Engineer: This site on a bacterial HAD family phosphatase mixes arginines and aspartates with a tryptophan and a cysteine. A binder has to cover the nonpolar groups while finding partners for charges that would otherwise sit in water. Ours starts as a helical minibinder of 63 residues.

The target sequence is MIQALLLDFDGVVANTMPYHIAAWREVFSPLGIQLDPMDVYLREGSSANNIGRSILQKSNIQLPEKKIQELIDKKRQLYRQRTKAKLQEGIEELVAMAKSKKLKVALVTGSTWNTICTVLKDPFRSEFNLVITADDVSRNKPDPEPYLKAAEKIGVAPQQCLVVENAPYGIQAAKAAGMRCVAIQSTLPKEHLQGADWIFTDLHEMMSQFDLILNHRDQVETLT

The starting binder is MPEGFSELDRMFYDVKQGVEAGRVDPALFHRLADELADHPEDSDEELEARLRAEIERYEREHQ

Predicted structure:
């Protein structure tokens, strides 16, 4: 029986991805890199540090360590100063629905508080029983550590956790943690979300199936 | 946490650790989050100064 809802942030709790892409484009453009947004989307859930380094490596651009850190810090600053991200449509209702069913609710993000505070404010912020940020873990998504740490800290077994994600790394992390996973097509089309137990267009579609999802029992075999 | 994290990140992390250990009132953490959210145009340096002032005020009041 599901007892906890574990939510990713970017593209699940908040519509942040367009602003992350804009910030990355701005810091990479002076280097002659024309950012492919897919390089960010497919790596979402890892840290900004990992994403930035992956893009530099793909572009065969070598920078001194100090310059890499400066580029990543600039991206974070631009994002903070320019973001107009809002809460994802349906997220307040989903959290309220989970709370009404006595579920624990946690946020599990590859970002830090410095980044998420721009959108995640009281009173909604206080609805979360726990927030796991990038600095709380040694390994980011796709490693299961972020989700396992959340489950441990809220006192719920992994098999009783439901994860809501929008990115392959997050889905991989959830499944590696032994958790059930809903994927939302807020950023990527369903072709990239196939590891999830359920795929929905948005949070409203997910909520229309919420009781079925919470009452789902594993069978020896299930027909897709 | 000196690698890959900013000074702002470190300040939030340190206060969060104090809250989890029972040494710091959660209200300080919420105050830092609000200061950051209320000043989106400030530079990192300006935000660091604001957060430091809040932490120092808290420490004086909770000696």

Analyst: Every structure and outcome here is a computer prediction, and none is measured. Each design makes substitutions in the template, meaning the best binder so far, and is compared with it.

Engineer: Where does p.Ser6Asn fall in the predictions: stronger binder, weaker binder or no change?

Analyst: No real change, so the template stays. Ser6, in the binder's opening loop, only grazes target Arg76 and Asn114. Asparagine also brushes target Asp73 but forms no firm contact, which may be why it matters so little.

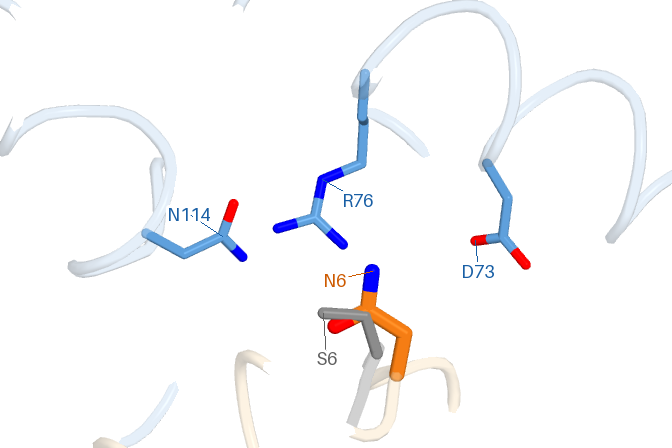
Binder p.Ser6Asn is shown with the old side chain in gray, the new one in orange, and target Asp73, Arg76 and Asn114 in blue. Here and below, any dashes link polar atoms that lie close in one sampled model; the text counts only contacts that most of the models share.

Engineer: Does p.Phe12Ile with p.Leu47Asp tighten or loosen the modelled complex?

Analyst: It loosens it greatly, leaving no reliable placement for the binder. In the template, Phe12 of helix 1 rests on target Trp113 and Cys117, and Leu47 of helix 3 lies against target Arg80. Lost nonpolar packing is a plausible cause, but either substitution could be responsible.

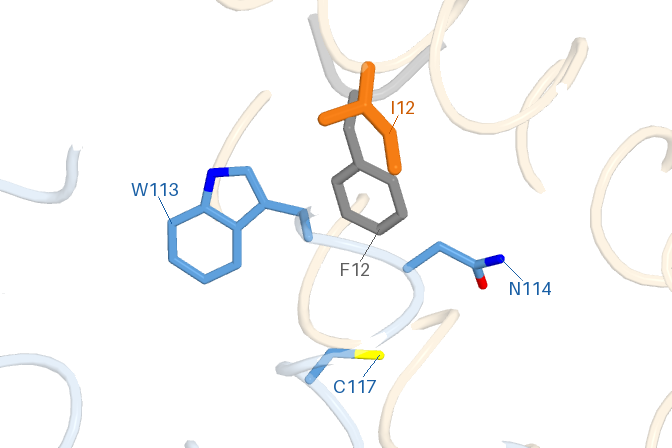
Binder p.Phe12Ile appears beside target Trp113, Asn114 and Cys117.

Engineer: Does the design with p.Leu8Phe, p.Asp9Leu and p.Lys16Ala lose predicted affinity?

Analyst: Yes, a great deal, and its pose is uncertain. All three lie in helix 1. Originally, binder Leu8 touches target Asn114, Asp9 hydrogen-bonds to target Thr112, and Lys16 has both a salt bridge to target Asp136 and a hydrogen bond to the target's Val131 backbone. Leucine and alanine side chains cannot supply those polar links.

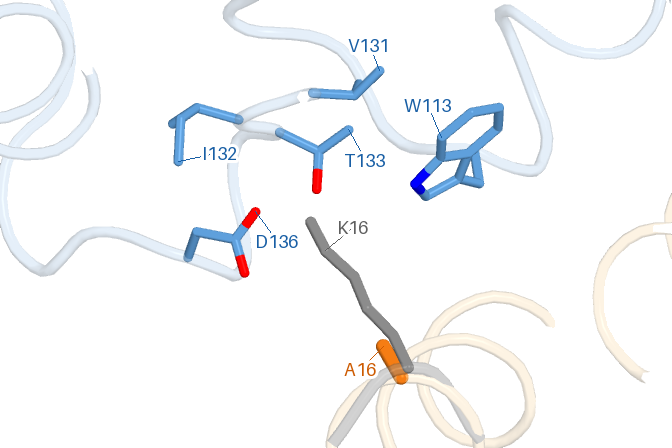
Binder p.Lys16Ala is laid onto the template's pose near target Trp113, Val131 and Asp136.

Engineer: After p.His39Gln and p.Asp44Ser, is the binder expected to attach better?

Analyst: No, far less well. Binder Gln39, at the end of helix 2, gains a backbone hydrogen bond to target Arg80, which histidine only skims. But Ser44 in helix 3 gives up the aspartate's salt bridge to that arginine and hardly reaches the target, which seems the likelier cost.

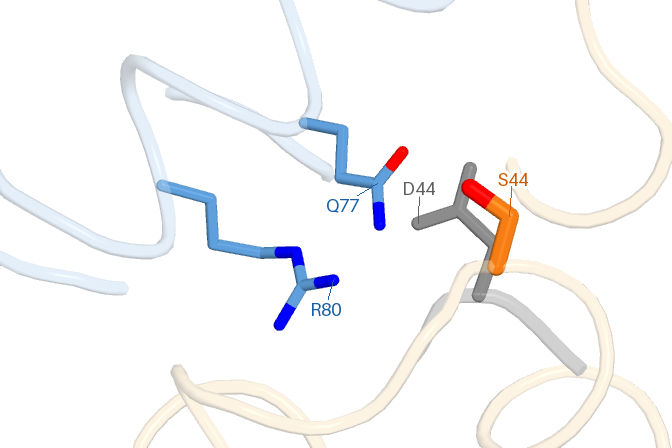
Binder p.Asp44Ser is drawn with target Gln77 and Arg80.

Engineer: Sort p.Tyr13His, p.His30Ala and p.Leu36Tyr together: stronger, weaker or unchanged?

Analyst: Predicted binding is about unchanged, and none is kept. His13 in helix 1 retains tyrosine's packing against target Asp135 and adds a hydrogen bond. In helix 2, position 30 stays marginal, while Tyr36 keeps leucine's contacts with target Arg80 and Asn114, reaches Thr118 and bonds to the Asn114 backbone. Extra contacts need not bring a gain.

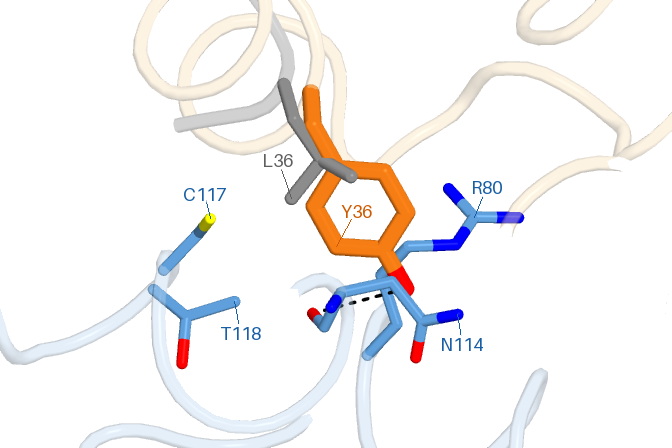
Binder p.Leu36Tyr is shown among target Arg80, Asn114, Cys117 and Thr118.

Engineer: In the model, does pairing p.Ser6Asn with p.Asp9Ser tighten or loosen the complex?

Analyst: It loosens it sharply. Binder Ser9 still touches target Thr112, but loses the aspartate's hydrogen bond there and bonds to target Asn114 instead. Since p.Ser6Asn alone is neutral, the evidence points to position 9, where a short hydroxyl seems a poor replacement for a carboxylate.

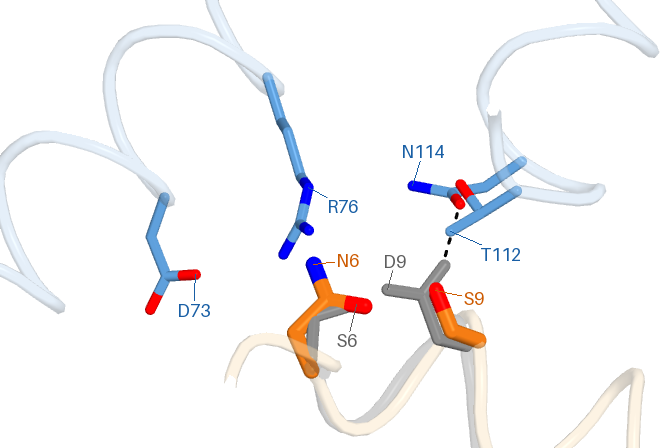
Binder p.Asp9Ser and p.Ser6Asn appear with target Asp73, Arg76, Thr112 and Asn114.

Engineer: Is affinity lost with p.Phe29Tyr, p.Leu36Met and p.Ser43Asp?

Analyst: Yes, the predicted loss is large. In helix 2, Tyr29 keeps the ring contact with target Trp113 and adds a hydrogen bond, while Met36 trades target Arg80 for Cys117. Loop position 43 remains peripheral. Binder Leu8 and Phe12 lose packing on target Asn114 and Cys117 respectively, so helix 1 may be disturbed.

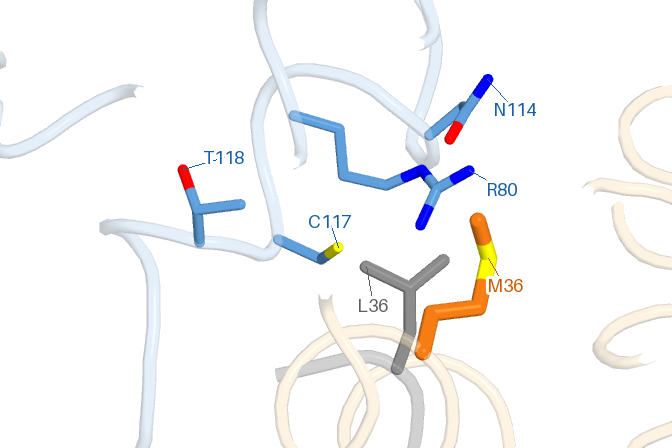
Binder p.Leu36Met is drawn near target Arg80, Asn114, Cys117 and Thr118.

Engineer: Does the binder attach better with p.Tyr13Phe and p.Phe29Trp?

Analyst: No, it is predicted to attach much less well. The new rings meet the same partners as the old, target Asp135 and Trp113. However, binder Phe12 leaves target Cys117, and binder Leu36 shifts there from target Arg80. The bulkier tryptophan may displace its neighbours, though its effect is not isolated.

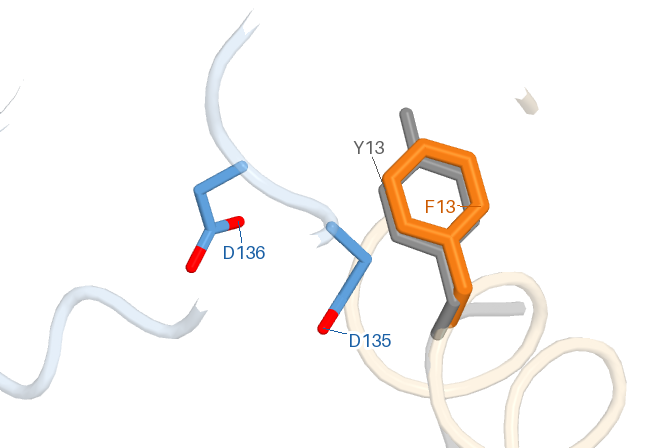
Binder p.Tyr13Phe sits beside target Asp135 and Asp136.

Engineer: Do p.Ser6Pro, p.Arg23Glu and p.His30Asn give a stronger binder, a weaker one or no change?

Analyst: No appreciable change is predicted, so the starting design remains the template. Binder Pro6 settles against target Arg76, which serine only brushes. Loop position 23 has no lasting target contact with either charge, and Asn30, like histidine, just skirts target Asp122 and Arg125.

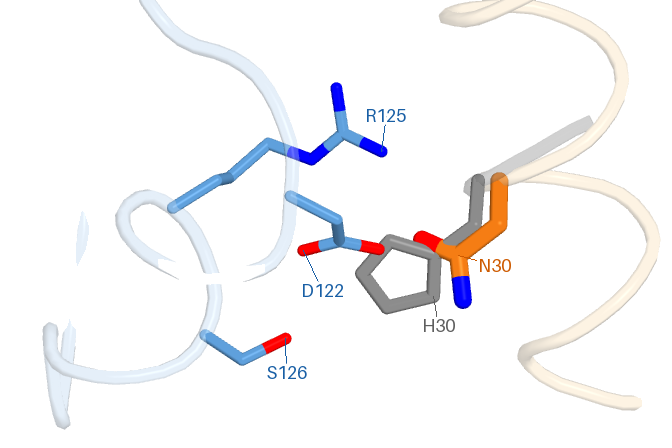
Binder p.His30Asn is shown with target Asp122, Arg125 and Ser126.

Engineer: Does p.Lys16Leu alone tighten or loosen the computed complex?

Analyst: It loosens it severely, and no dependable pose emerges. Here the loss belongs to one position. Leucine lacks the charged amine that lets binder Lys16 engage target Asp136 and the Val131 backbone, suggesting that this group anchors helix 1.

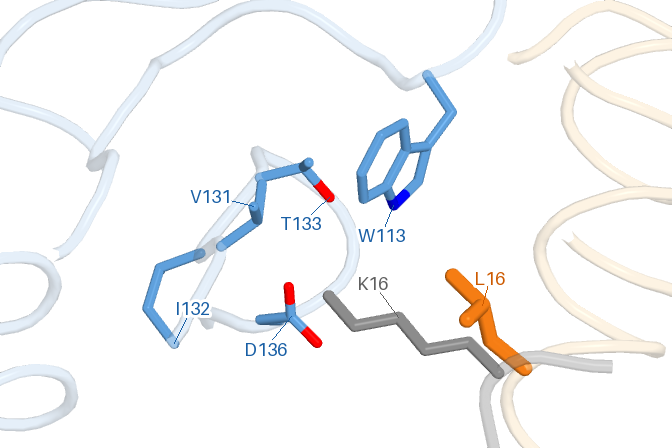
Binder p.Lys16Leu appears near target Trp113, Val131, Thr133 and Asp136.

Engineer: Does the design with p.His30Asn and p.Leu36Val lose affinity?

Analyst: No, it gains predicted affinity and becomes the template. Binder Val36 rests on target Cys117, whereas leucine lies against Arg80 and Asn114. Binder Asp9 and Phe12 now engage target Asn114, and the binder's Asp44 backbone bonds to target Gln77. Asn30 makes little contact and also occurs in a neutral design, so the smaller valine is the likelier contributor, perhaps by letting the helices reseat.

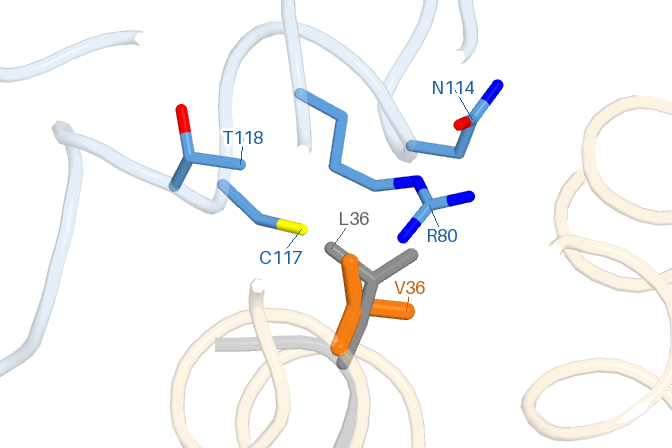
Binder p.Leu36Val is drawn among target Arg80, Asn114, Cys117 and Thr118.

Engineer: Which bin takes p.Phe29Tyr, p.Glu41Ser and p.Asp42Gly: stronger, weaker or unchanged?

Analyst: Much weaker, by prediction. Binder Tyr29 again adds a hydrogen bond to target Trp113. In the loop after helix 2, Ser41 loses a faint contact with target Gln81, and Gly42 keeps the backbone bond to target Arg80 but drops the one to Gln81. Glycine may make the loop too flexible, although tyrosine is also suspect.

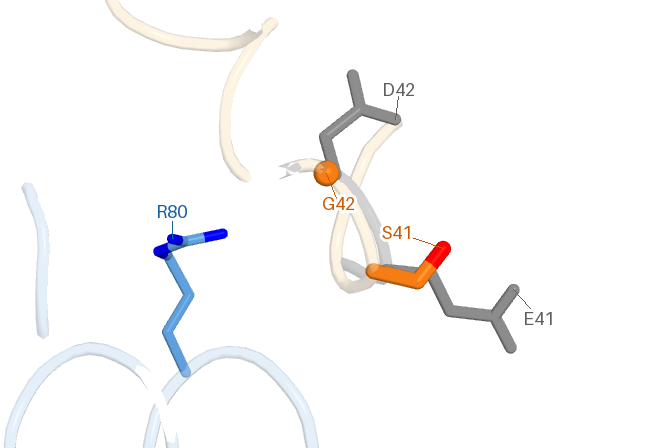
Binder p.Asp42Gly and p.Glu41Ser are shown with target Arg80.

Engineer: Do p.Asn30Gln, p.Ala33Gln and p.Asp44Asn tighten or loosen the complex?

Analyst: Neither; modelled binding is about the same, and the template stays. Two marginal helix 2 positions become engaged: Gln30 bonds to target Asp122, and Gln33 lies across target Trp113, Cys117 and Arg125. Binder Asn44 replaces the salt bridge to target Arg80 with hydrogen bonds to Arg80, Gln77 and the Asp73 backbone. Either that charge is dispensable or gains offset its loss.

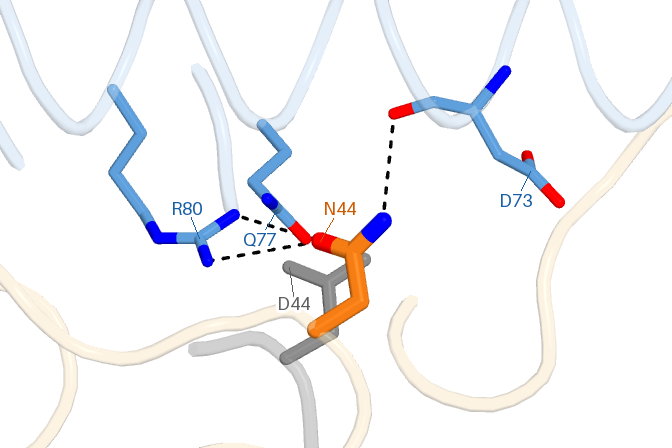
Binder p.Asp44Asn appears with target Asp73, Gln77 and Arg80.

Engineer: Does p.Pro40Ala cost affinity?

Analyst: No, computed affinity rises, and Ala40 joins the template. Proline at this loop position only grazes target Arg80 and Gln81 in the preceding template. Alanine packs against Arg80 and bonds to it through the backbone, while the binder's Glu41 backbone bonds to target Gln81. Removing proline's ring probably lets the loop fit more closely.

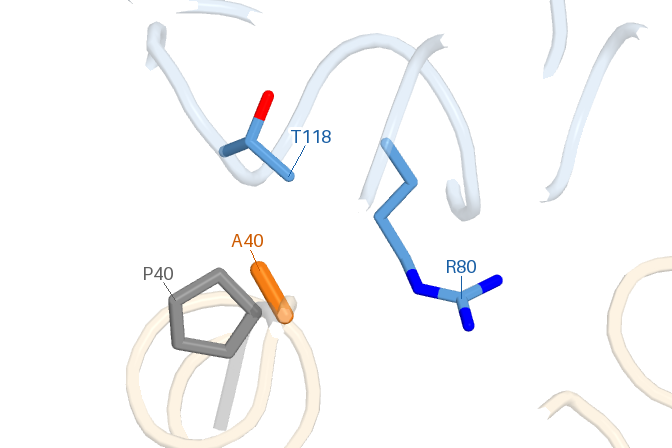
Binder p.Pro40Ala is drawn beside target Arg80 and Thr118.

Engineer: After p.Phe5Tyr, p.Ser6Pro and p.Arg23Glu, does the binder attach better?

Analyst: No, about as before in the model, so none carries forward. In the opening loop, Tyr5 preserves phenylalanine's packing on target Thr112, Ala134 and Asp135 and adds a bond to the Ala134 backbone. That bond may merely repay the cost of taking a hydroxyl out of water. Binder position 6 stays peripheral, and 23 stays unengaged.

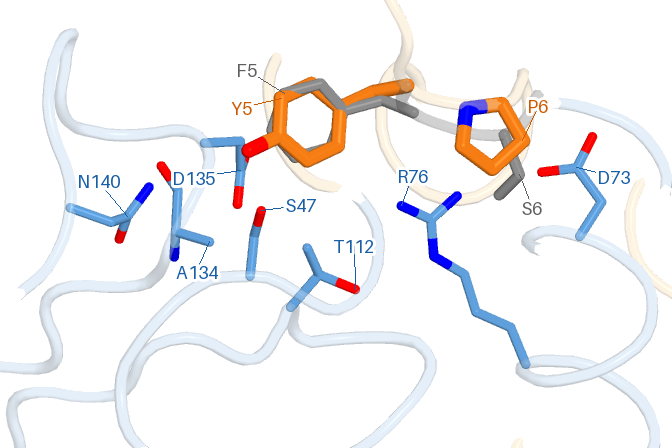
Binder p.Phe5Tyr and p.Ser6Pro appear near target Asp73, Arg76, Thr112, Ala134 and Asp135.

Engineer: Is p.Phe29Tyr with p.Val36Ser stronger, weaker or no different?

Analyst: Far weaker in predicted binding. Binder Ser36 exchanges valine's packing on target Cys117 for a hydrogen bond to target Asn114, while the ring at 29 stays on target Trp113. Losing nonpolar contact may hurt, but every design containing Tyr29 fares badly, so serine cannot take sole blame.

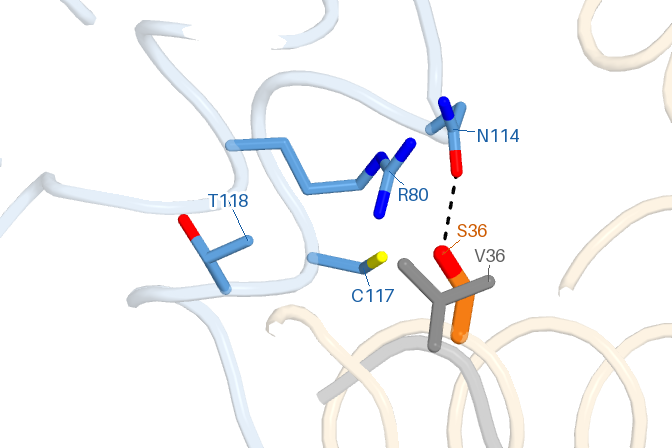
Binder p.Val36Ser is shown with target Arg80, Asn114, Cys117 and Thr118.

Engineer: Is the modelled complex tighter or looser with p.Lys16Tyr and p.Leu47Lys?

Analyst: Much looser. Binder Tyr16 leans on target Trp113 but forfeits the salt bridge to target Asp136. Binder Lys47 puts a positive charge near target Arg80, where leucine offers packing, and binder Ala40 loses its hold on that arginine. Lost attraction and new repulsion may both contribute.

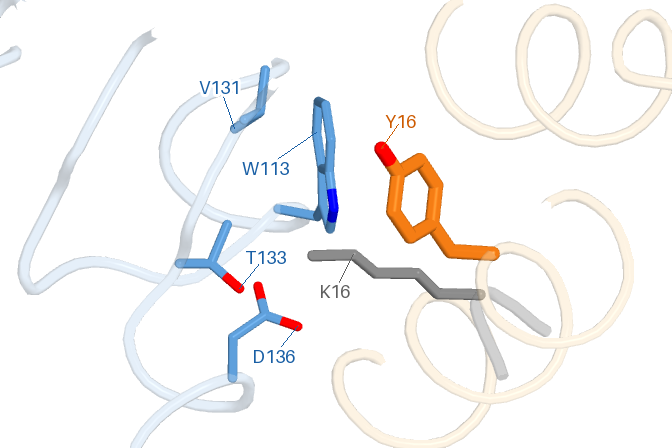
Binder p.Lys16Tyr is drawn with target Trp113, Val131, Thr133 and Asp136.

Engineer: Does the design with p.Phe12Leu, p.Ala33Leu and p.Glu41Ser lose affinity?

Analyst: No, it gains predicted affinity and becomes the template. Binder Leu33 spans target Trp113, Cys117 and Arg125, a surface that alanine scarcely reaches. Leu12 preserves phenylalanine's contacts with target Trp113 and Asn114, and Ser41 keeps the backbone bond to target Gln81. Filling the space at 33 is the most visible explanation, though the three are not separated.

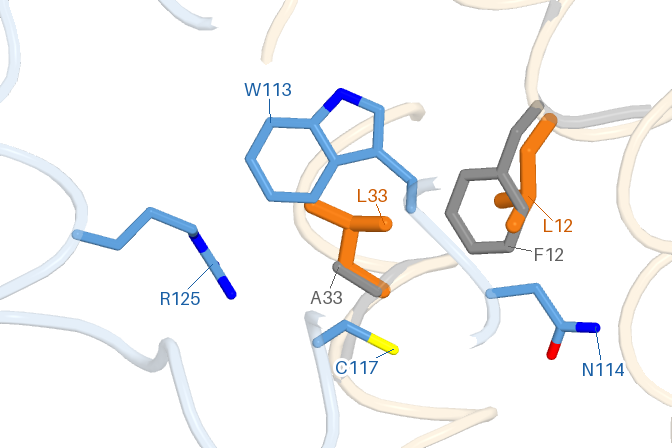
Binder p.Phe12Leu and p.Ala33Leu appear with target Trp113, Asn114, Cys117 and Arg125.

Engineer: Which design is best overall?

Analyst: That one, carrying p.Phe12Leu, p.His30Asn, p.Ala33Leu, p.Leu36Val, p.Pro40Ala and p.Glu41Ser. Its predicted binding is far better than the starting design's, and its interface is modelled with confidence.

Its sequence is MPEGFSELDRMLYDVKQGVEAGRVDPALFNRLLDEVADHASDSDEELEARLRAEIERYEREHQ

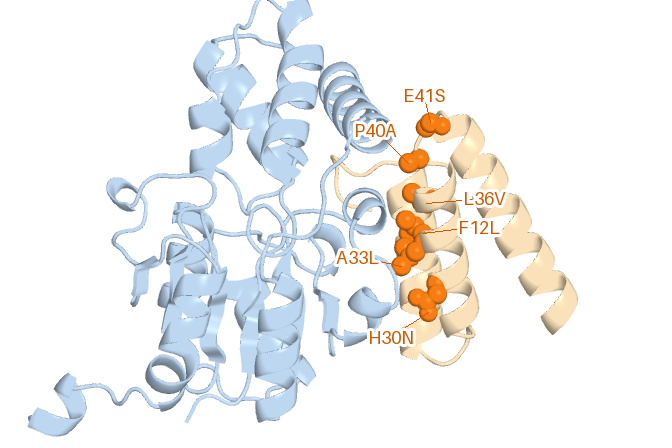
The whole final complex shows the target in pale blue and the binder in pale orange, with side chains that differ from the start as orange spheres.

Engineer: What does this target want from a binder?

Analyst: The predictions favor a nonpolar centre over target Trp113 and Cys117, built from binder Leu12, Phe29, Leu33 and a compact Val36. Beside it, rings at binder positions 5 and 13 lie against target Asp135.

Around that centre they favor matched polar groups. Binder Lys16 facing target Asp136 has the clearest support, followed by binder Asp9 facing target Thr112 and Arg76. The target's Gln77, Arg80 and Gln81 are best met by backbone bonds from the binder's loop, with alanine at 40, leucine at 47 and aspartate, or possibly asparagine, at 44. Binder positions 6, 23 and 30 appear tolerant.

They argue against removing the charge at 9 or 16. Less certainly, because the substitutions come in groups, they disfavor tyrosine or tryptophan at 29, serine at 36 or 44, glycine at 42 and either charge at 47. An added hydrogen bond is not, by itself, a reason to expect tighter binding.